# Fitting a nanobody to a bacterial cyclase

The surface this nanobody covers on its target, a bacterial cyclase, spans helices, strands and the loops between them. One helix exposes leucine and proline side chains flanked by acidic residues, while the neighbouring strands offer polar side chains and backbone groups.

Target sequence: MANYLLIRHKVRDFPEWKRGYDAHLPKRLEAGLTEKYLLQGAGDPNQVVLFFEAEDSSRAKAFVESADLRETMQKVGVVDKPDIHFLTG

Starting nanobody: QVQLVESGGGLVQAGGSLRLSCAASGFTGSLEYMAWFRRAPGKEREFVAAIRVDTGTTFYTDSVKGRFTISRDHAKNTVSLQMNSLRPEDTAVYYCATNDSADRRKYWGQGTRVTVSA

In silico complex, binder last:
Amino acid sequence: MANYLLIRHKVRDFPEWKRGYDAHLPKRLEAGLTEKYLLQGAGDPNQVVLFFEAEDSSRAKAFVESADLRETMQKVGVVDKPDIHFLTG
Amino acid sequence: QVQLVESGGGLVQAGGSLRLSCAASGFTGSLEYMAWFRRAPGKEREFVAAIRVDTGTTFYTDSVKGRFTISRDHAKNTVSLQMNSLRPEDTAVYYCATNDSADRRKYWGQGTRVTVSA
Repeated sequence: MANYLLIRHKVRDFPEWKRGYDAHLPKRLEAGLTEKYLLQGAGDPNQVVLFFEAEDSSRAKAFVESADLRETMQKVGVVDKPDIHFLTG
Repeated sequence: QVQLVESGGGLVQAGGSLRLSCAASGFTGSLEYMAWFRRAPGKEREFVAAIRVDTGTTFYTDSVKGRFTISRDHAKNTVSLQMNSLRPEDTAVYYCATNDSADRRKYWGQGTRVTVSA
């Protein structure tokens, strides 16, 4: 059974968010996350959905709950409360 | 199946230099990044450096900035880590890592040992 992490949030400006997301790659690598999909809402390019495979569910949870991610989301322009789902399949 | 082969580890005195290499083969898509991690005795594996294949953008953990340089040879799918001004706390087994865009799975090399003596 593989572990996955699904995140949906709204961003102020996708290009601004994407630059910050790309710069955050080292933290995702440390957390054991591999990006499977990065998607935008068909009717709203600032609605972002991320789907990751996670090497370890505990490390993924620690990443999601980290101050680093919270601060990064604020800096890069996440403007709503993210929906976060830990999944298996 | 992706294979990663590291080389270049060894024993060096503090202040010295080593160059690690990692060759990737067996991928069916493109590699998205190539990265180095390390595991010091008694510690968790930690990120060291990465390079994105699509942009060439590099990333470093703070403790190695200014001392380590990651670079990639596009023609050979080889990543190198130039390690200068080595310190005893850099002693670790160094691992290469990547993912293949076709299957979106992370792959690891077997590791190469670096020992930095005082």

Residues are numbered sequentially along each chain, rather than by an antibody scheme. All structures and binding effects here are computed predictions, not measurements. Each design is built on the best one so far, called the reference, and compared with it.

## 1. Y33L and K106I

Problem: Binder Y33, in CDR1, rests on target L25 and L29, and K106, in CDR3, forms a salt bridge with target E55. What do Y33L and K106I do?

Solution: They are predicted to weaken binding, so the starting design remains the reference. No reliable pose emerges, and the cost could lie in the lost ring, the lost charge or both.

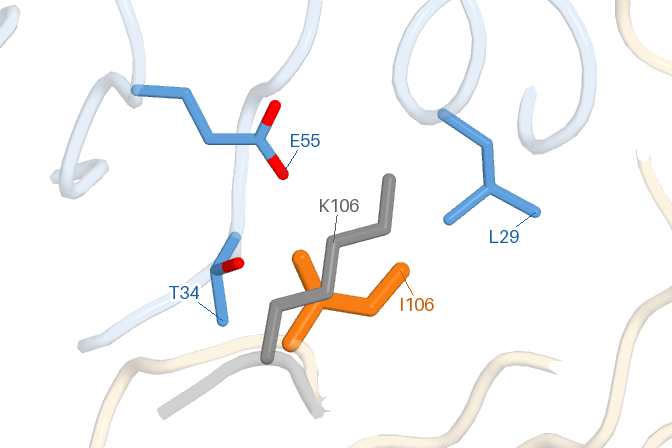
K106I is overlaid on the reference pose near target L29, T34 and E55, with the old side chain gray, the new one orange and target residues blue. Here and below, any dashes link polar atoms that lie close in one sampled model; the text goes by what most predictions agree on, which may be fewer bonds.

## 2. Y33S and R52H

Problem: Binder Y33 covers the target's leucines, and R52, in CDR2, lies near the similarly charged target R28. How do Y33S and R52H fare?

Solution: The pair is predicted to weaken binding and is dropped. The binder's placement is uncertain, but lost leucine coverage may outweigh any relief from repulsion.

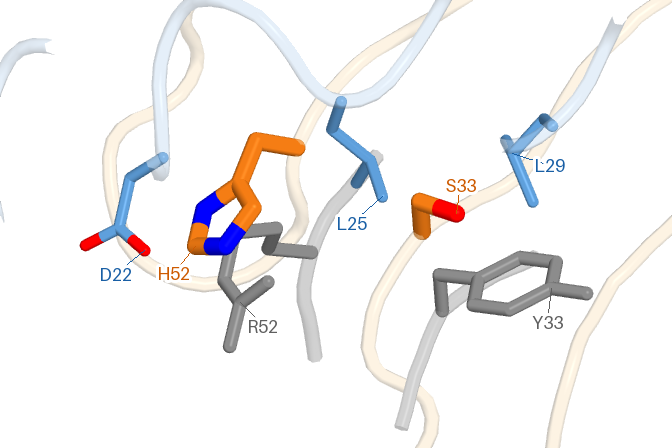
R52H and Y33S appear with target D22, L25 and L29.

## 3. Y33M and F59H

Problem: Binder Y33 meets target L25 and L29, while F59, in CDR2, lies against target A23 and P26. What follows from Y33M and F59H?

Solution: Binding is predicted to weaken, and the reference stands. With no dependable pose, one can only suggest that a flexible chain and a more polar ring suit this hydrophobic patch less well.

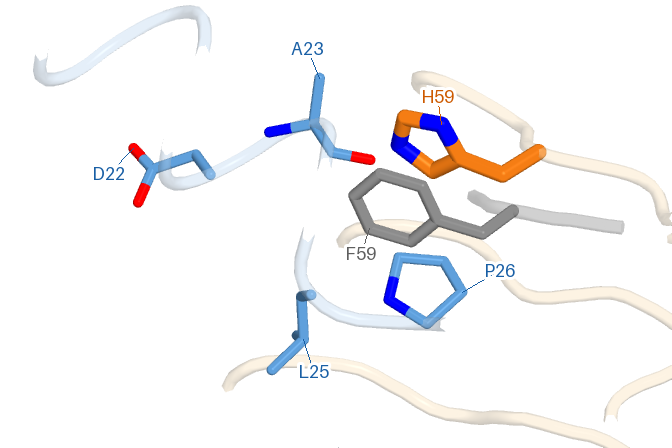
F59H appears with target D22, A23, L25 and P26.

## 4. R52A and F59M

Problem: Binder R52 sits near target R28, and F59 touches target A23 and P26. What happens with R52A and F59M?

Solution: These swaps are predicted to weaken binding and are set aside. Their contacts are unresolved, though trimming CDR2 plausibly leaves less surface against the helix.

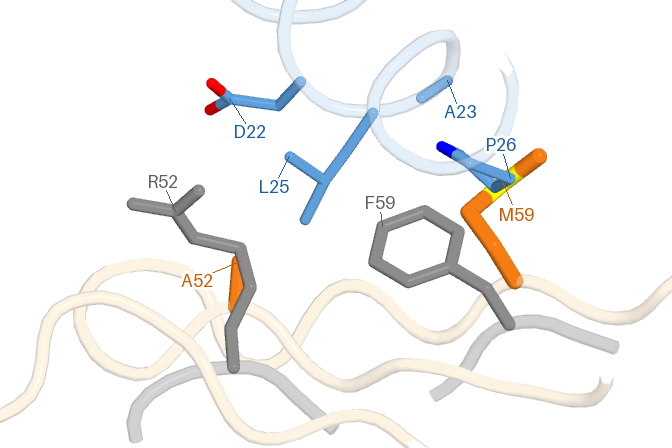
F59M and R52A appear with target D22, A23, L25 and P26.

## 5. E32Q and N99H

Problem: Binder E32, in CDR1, has no lasting target contact, and N99, in CDR3, grazes target T34. What do E32Q and N99H change?

Solution: They are predicted to strengthen binding, and this design becomes the reference. H99 rests on target T34 and hydrogen-bonds to the backbone of E35, which binder Q32 brushes. The new bond may help, as may shedding a negative charge near an acidic surface.

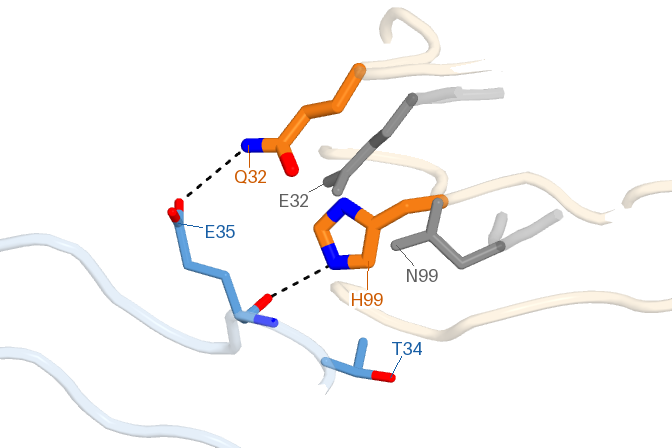
N99H and E32Q appear with target T34 and E35.

## 6. R104Y and R105L

Problem: In CDR3, binder R104 lies against target K36 and Y37 and hydrogen-bonds to both, while R105 skims target T34 and K36. What comes of R104Y and R105L?

Solution: Binding is predicted to weaken sharply, so both arginines stay. No pose is trustworthy, but losing the hydrogen bonds to the strand is a plausible cause.

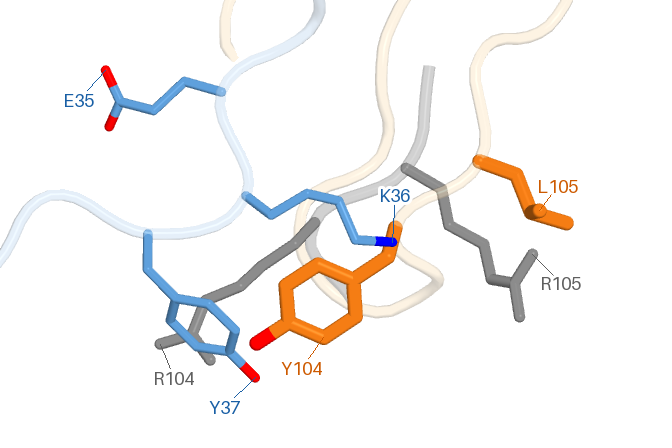
R104Y and R105L appear with target E35, K36 and Y37.

## 7. R104E and K106H

Problem: Binder R104 holds target K36 and Y37, and K106 pairs with target E55. How do R104E and K106H compare?

Solution: They are predicted to weaken binding greatly and are discarded. The model finds no convincing placement. Making CDR3 more negative near target E35 and E55 may be unfavorable.

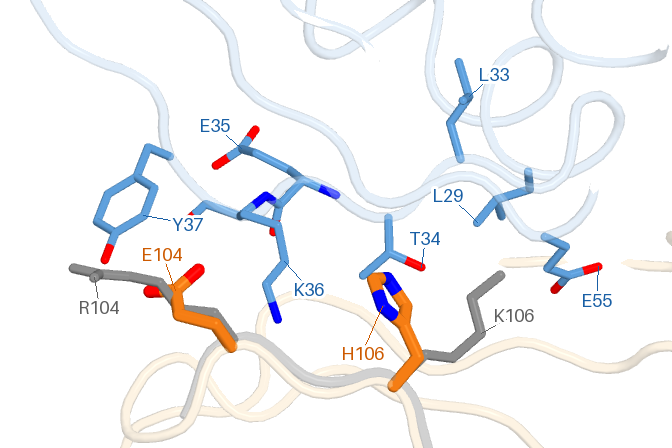
K106H and R104E are overlaid on the reference pose near target residues including E35, K36, Y37 and E55.

## 8. S101R and K106T

Problem: Binder S101, in CDR3, makes no consistent contact, while K106 has its salt bridge to target E55. What do S101R and K106T bring?

Solution: This design is predicted to strengthen binding and becomes the reference. T106 hydrogen-bonds to target T34, and R101 lightly touches target E35. The salt bridge appears replaceable, perhaps because threonine engages the strand while arginine preserves the loop's charge.

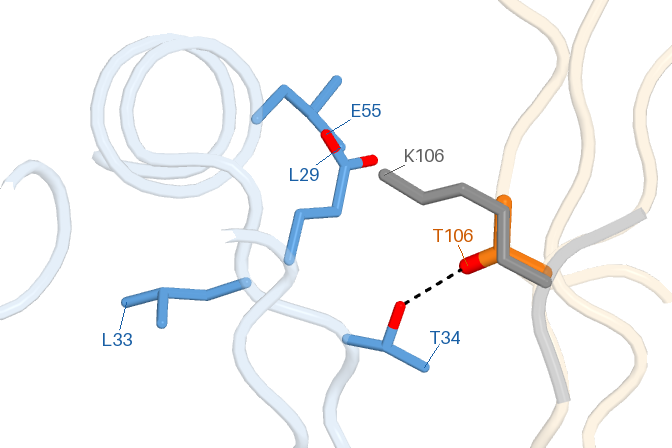
K106T appears with target L29, L33, T34 and E55.

## 9. R52I and R105Q

Problem: Binder R52 now lies against target D22 in a salt bridge, near the positive target K18. Binder R105 skims target T34 and K36. What do R52I and R105Q do?

Solution: The swaps are predicted to weaken binding, and neither is kept. I52 only grazes target D22 and L25, as Q105 does target K36 and E53. Isoleucine cannot pair with aspartate, which may explain part of the loss.

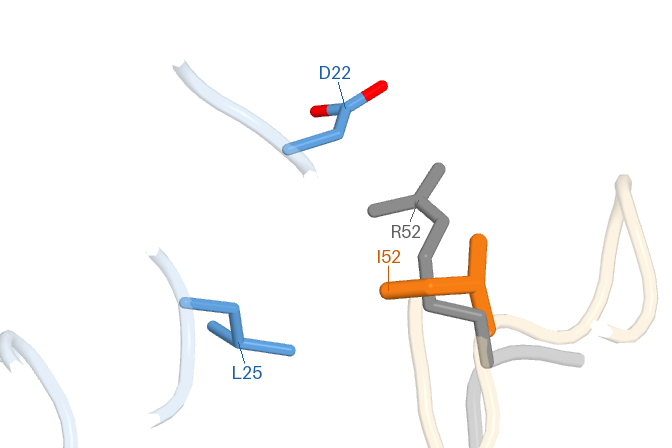
R52I appears with target D22 and L25.

## 10. F59W and R105Q

Problem: Binder F59 rests on target A23 and P26, and R105 brushes target T34 and K36. What results from F59W and R105Q?

Solution: Binding is predicted to weaken markedly, leaving the reference unchanged. The pose shifts, with W59 on target P26 and Q105 just reaching target K36 and Y37. Binder F47 leaves target P26, and R104 trades a backbone hydrogen bond with target K36 for a bond to L38. These mixed changes do not clearly explain so large a loss.

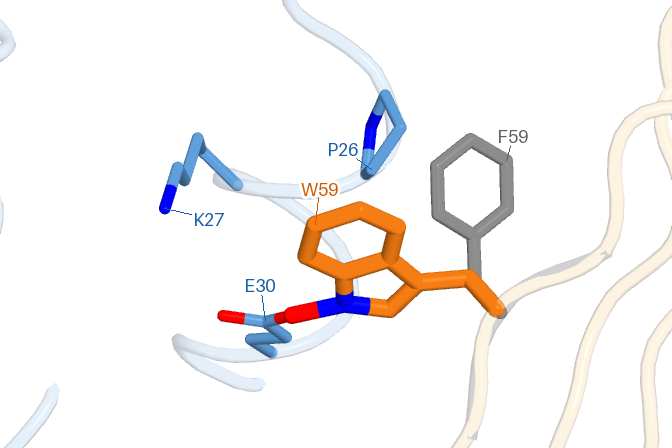
F59W appears with target P26, K27 and E30, with the old binder overlaid on the new pose.

## 11. T57I and F59W

Problem: Binder T57, in CDR2, has no stable target contact, while F59 meets target A23 and P26. How do T57I and F59W fare?

Solution: Together they are predicted to strengthen binding, giving a new reference. In a shifted pose, W59 spreads across target L25, P26, L29 and E30. Binder Q32 reaches target L25 and R52 bonds to target D22's backbone, though framework F37 leaves target L29.

Broader helix coverage is a likely reason, yet design 10 also carries tryptophan. Its effect seems to depend on keeping R105, adding I57 or both, although I57 makes no steady contact itself.

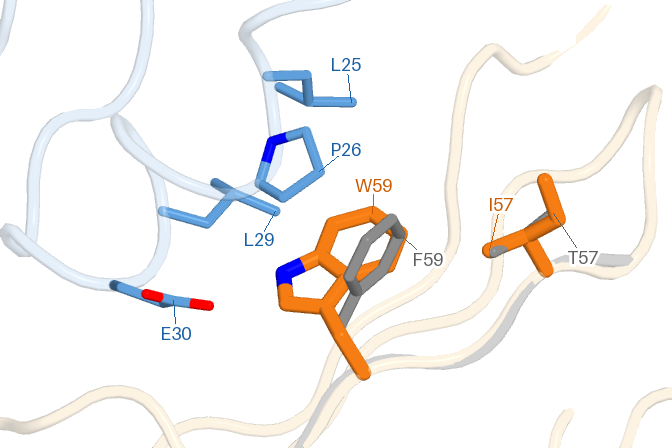
F59W and T57I appear with target L25, P26, L29 and E30, with the old binder overlaid on the new pose.

## 12. Q32L and R52Y

Problem: Binder Q32 and R52 both touch target L25, and R52 hydrogen-bonds to target D22's backbone. What happens with Q32L and R52Y?

Solution: They are predicted to weaken binding substantially and are dropped. Y52 still meets target L25 and bonds to D22, but L32 finds no lasting partner. The pose moves and W59 loses target L29 and E30, which may be the main cost.

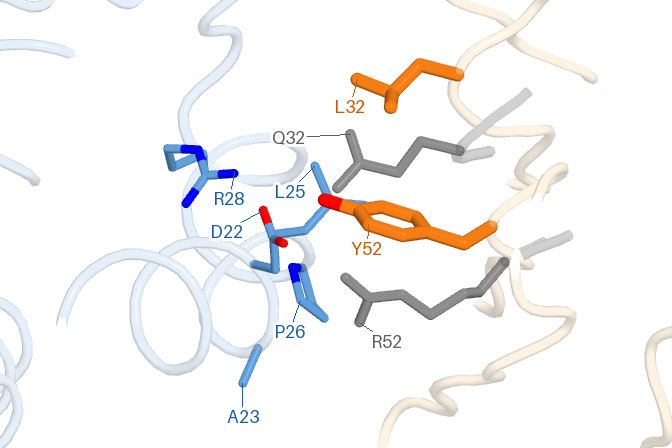
R52Y and Q32L appear with target D22, A23, L25, P26 and R28.

## 13. Q32Y and H99E

Problem: Binder Q32 lies against target L25, and H99 against target E35. What follows from Q32Y and H99E?

Solution: The pair is predicted to weaken binding severely, so the reference holds. The pose is uncertain, but glutamate may repel target E35, and tyrosine may crowd the helix.

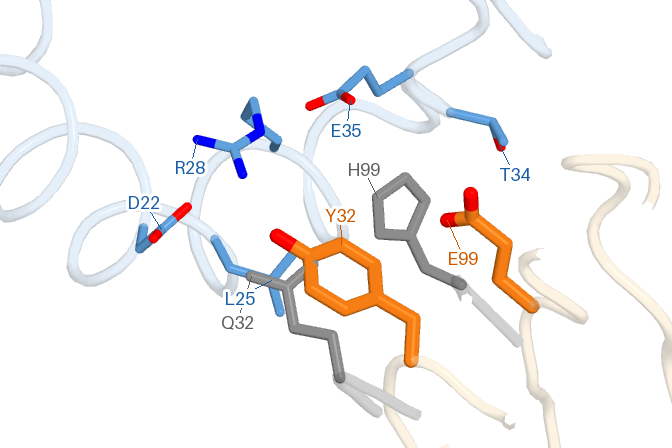
Q32Y and H99E appear with target D22, L25, R28, T34 and E35.

## 14. Y33R and T106S

Problem: Binder Y33 covers target L25 and L29, while T106 touches target T34 and bonds to E35's backbone. What do Y33R and T106S change?

Solution: Binding is predicted to weaken greatly, and neither swap survives. No clear pose is found. A charge probably suits the leucines poorly, and serine lacks threonine's methyl group for packing.

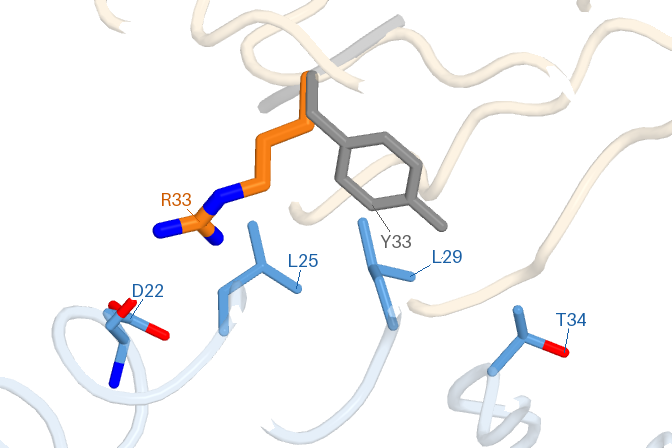
Y33R is overlaid on the reference pose near target D22, L25, L29 and T34.

## 15. R52L and W59F

Problem: Binder R52 engages target D22 and L25, and W59 spans target L25, P26, L29 and E30. How do R52L and W59F compare?

Solution: This design is predicted to weaken binding and is set aside. The pose shifts, F59 returns to target A23 and P26, and L52 merely brushes target D22 and L25. The smaller ring and the missing hydrogen bond may both contribute.

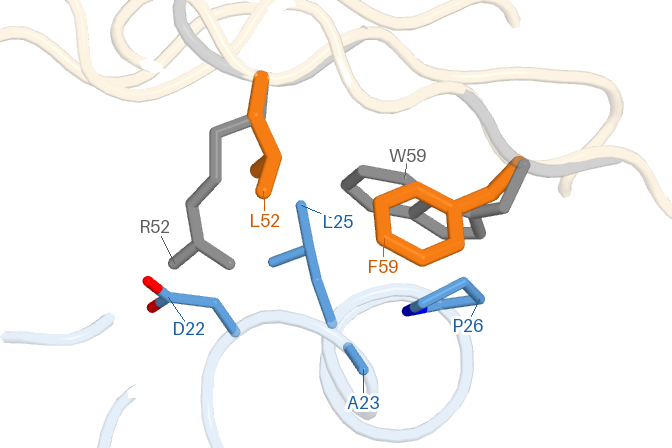
W59F and R52L appear with target D22, A23, L25 and P26, with the old binder overlaid on the new pose.

## 16. R52M and H99N

Problem: Binder R52 bonds to target D22's backbone and touches L25, while H99 rests on target E35. What comes of R52M and H99N?

Solution: They are predicted to weaken binding sharply, and the reference stays. M52 keeps target L25 without the hydrogen bond, N99 grazes target T34, and a shift takes Q32 and W59 off target L25. The arginine and histidine may help hold the binder's orientation.

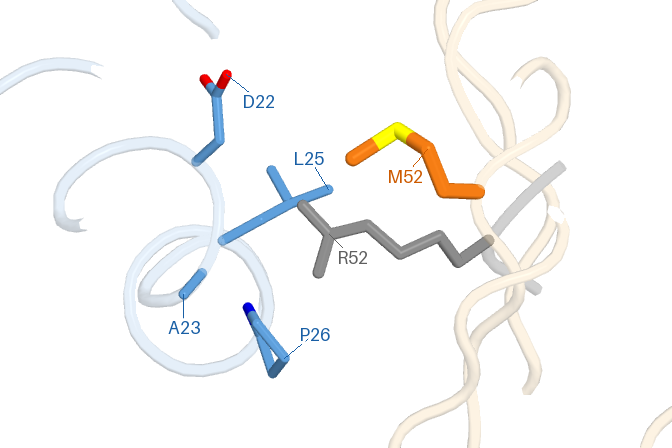
R52M appears with target D22, A23, L25 and P26.

## What the predictions favor

Design 11 is the best overall. Its accumulated swaps, E32Q, T57I, F59W, N99H, S101R and K106T, are predicted to strengthen binding greatly over the start, and its interface is modelled with confidence.

Final nanobody: QVQLVESGGGLVQAGGSLRLSCAASGFTGSLQYMAWFRRAPGKEREFVAAIRVDTGITWYTDSVKGRFTISRDHAKNTVSLQMNSLRPEDTAVYYCATHDRADRRTYWGQGTRVTVSA

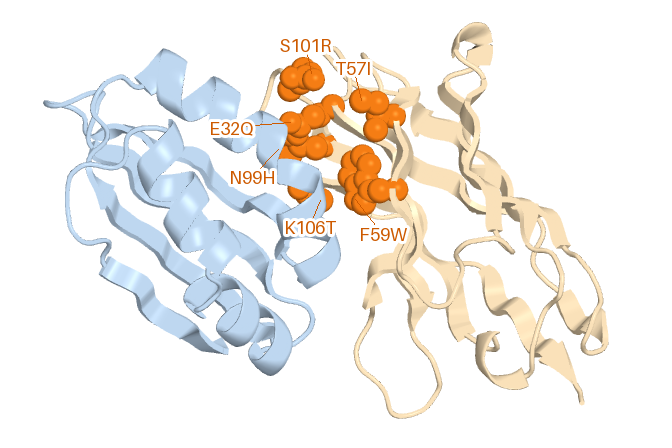
The final complex shows the target in pale blue and the binder in pale orange, with changed side chains as orange spheres.

On the helix, the predictions favor large aromatics: binder Y33, F47 and W59 together cover target L25, P26, L29 and E30. Beside them, Q32 touches target L25, and R52 combines packing with a hydrogen bond to target D22's backbone.

Along the strands, they favor side chains that can both pack and hydrogen-bond: binder H99 at target E35, T106 at target T34 and E35, and R104 at target L38. The framework contributes too, with R45 forming a salt bridge to target E55 and W108 resting on target T34.

Because swaps come in pairs, lessons about single positions remain inferences. With that caution, the predictions favor keeping binder Y33, R52, R104 and R105, and avoiding acidic side chains at binder positions 99 and 104.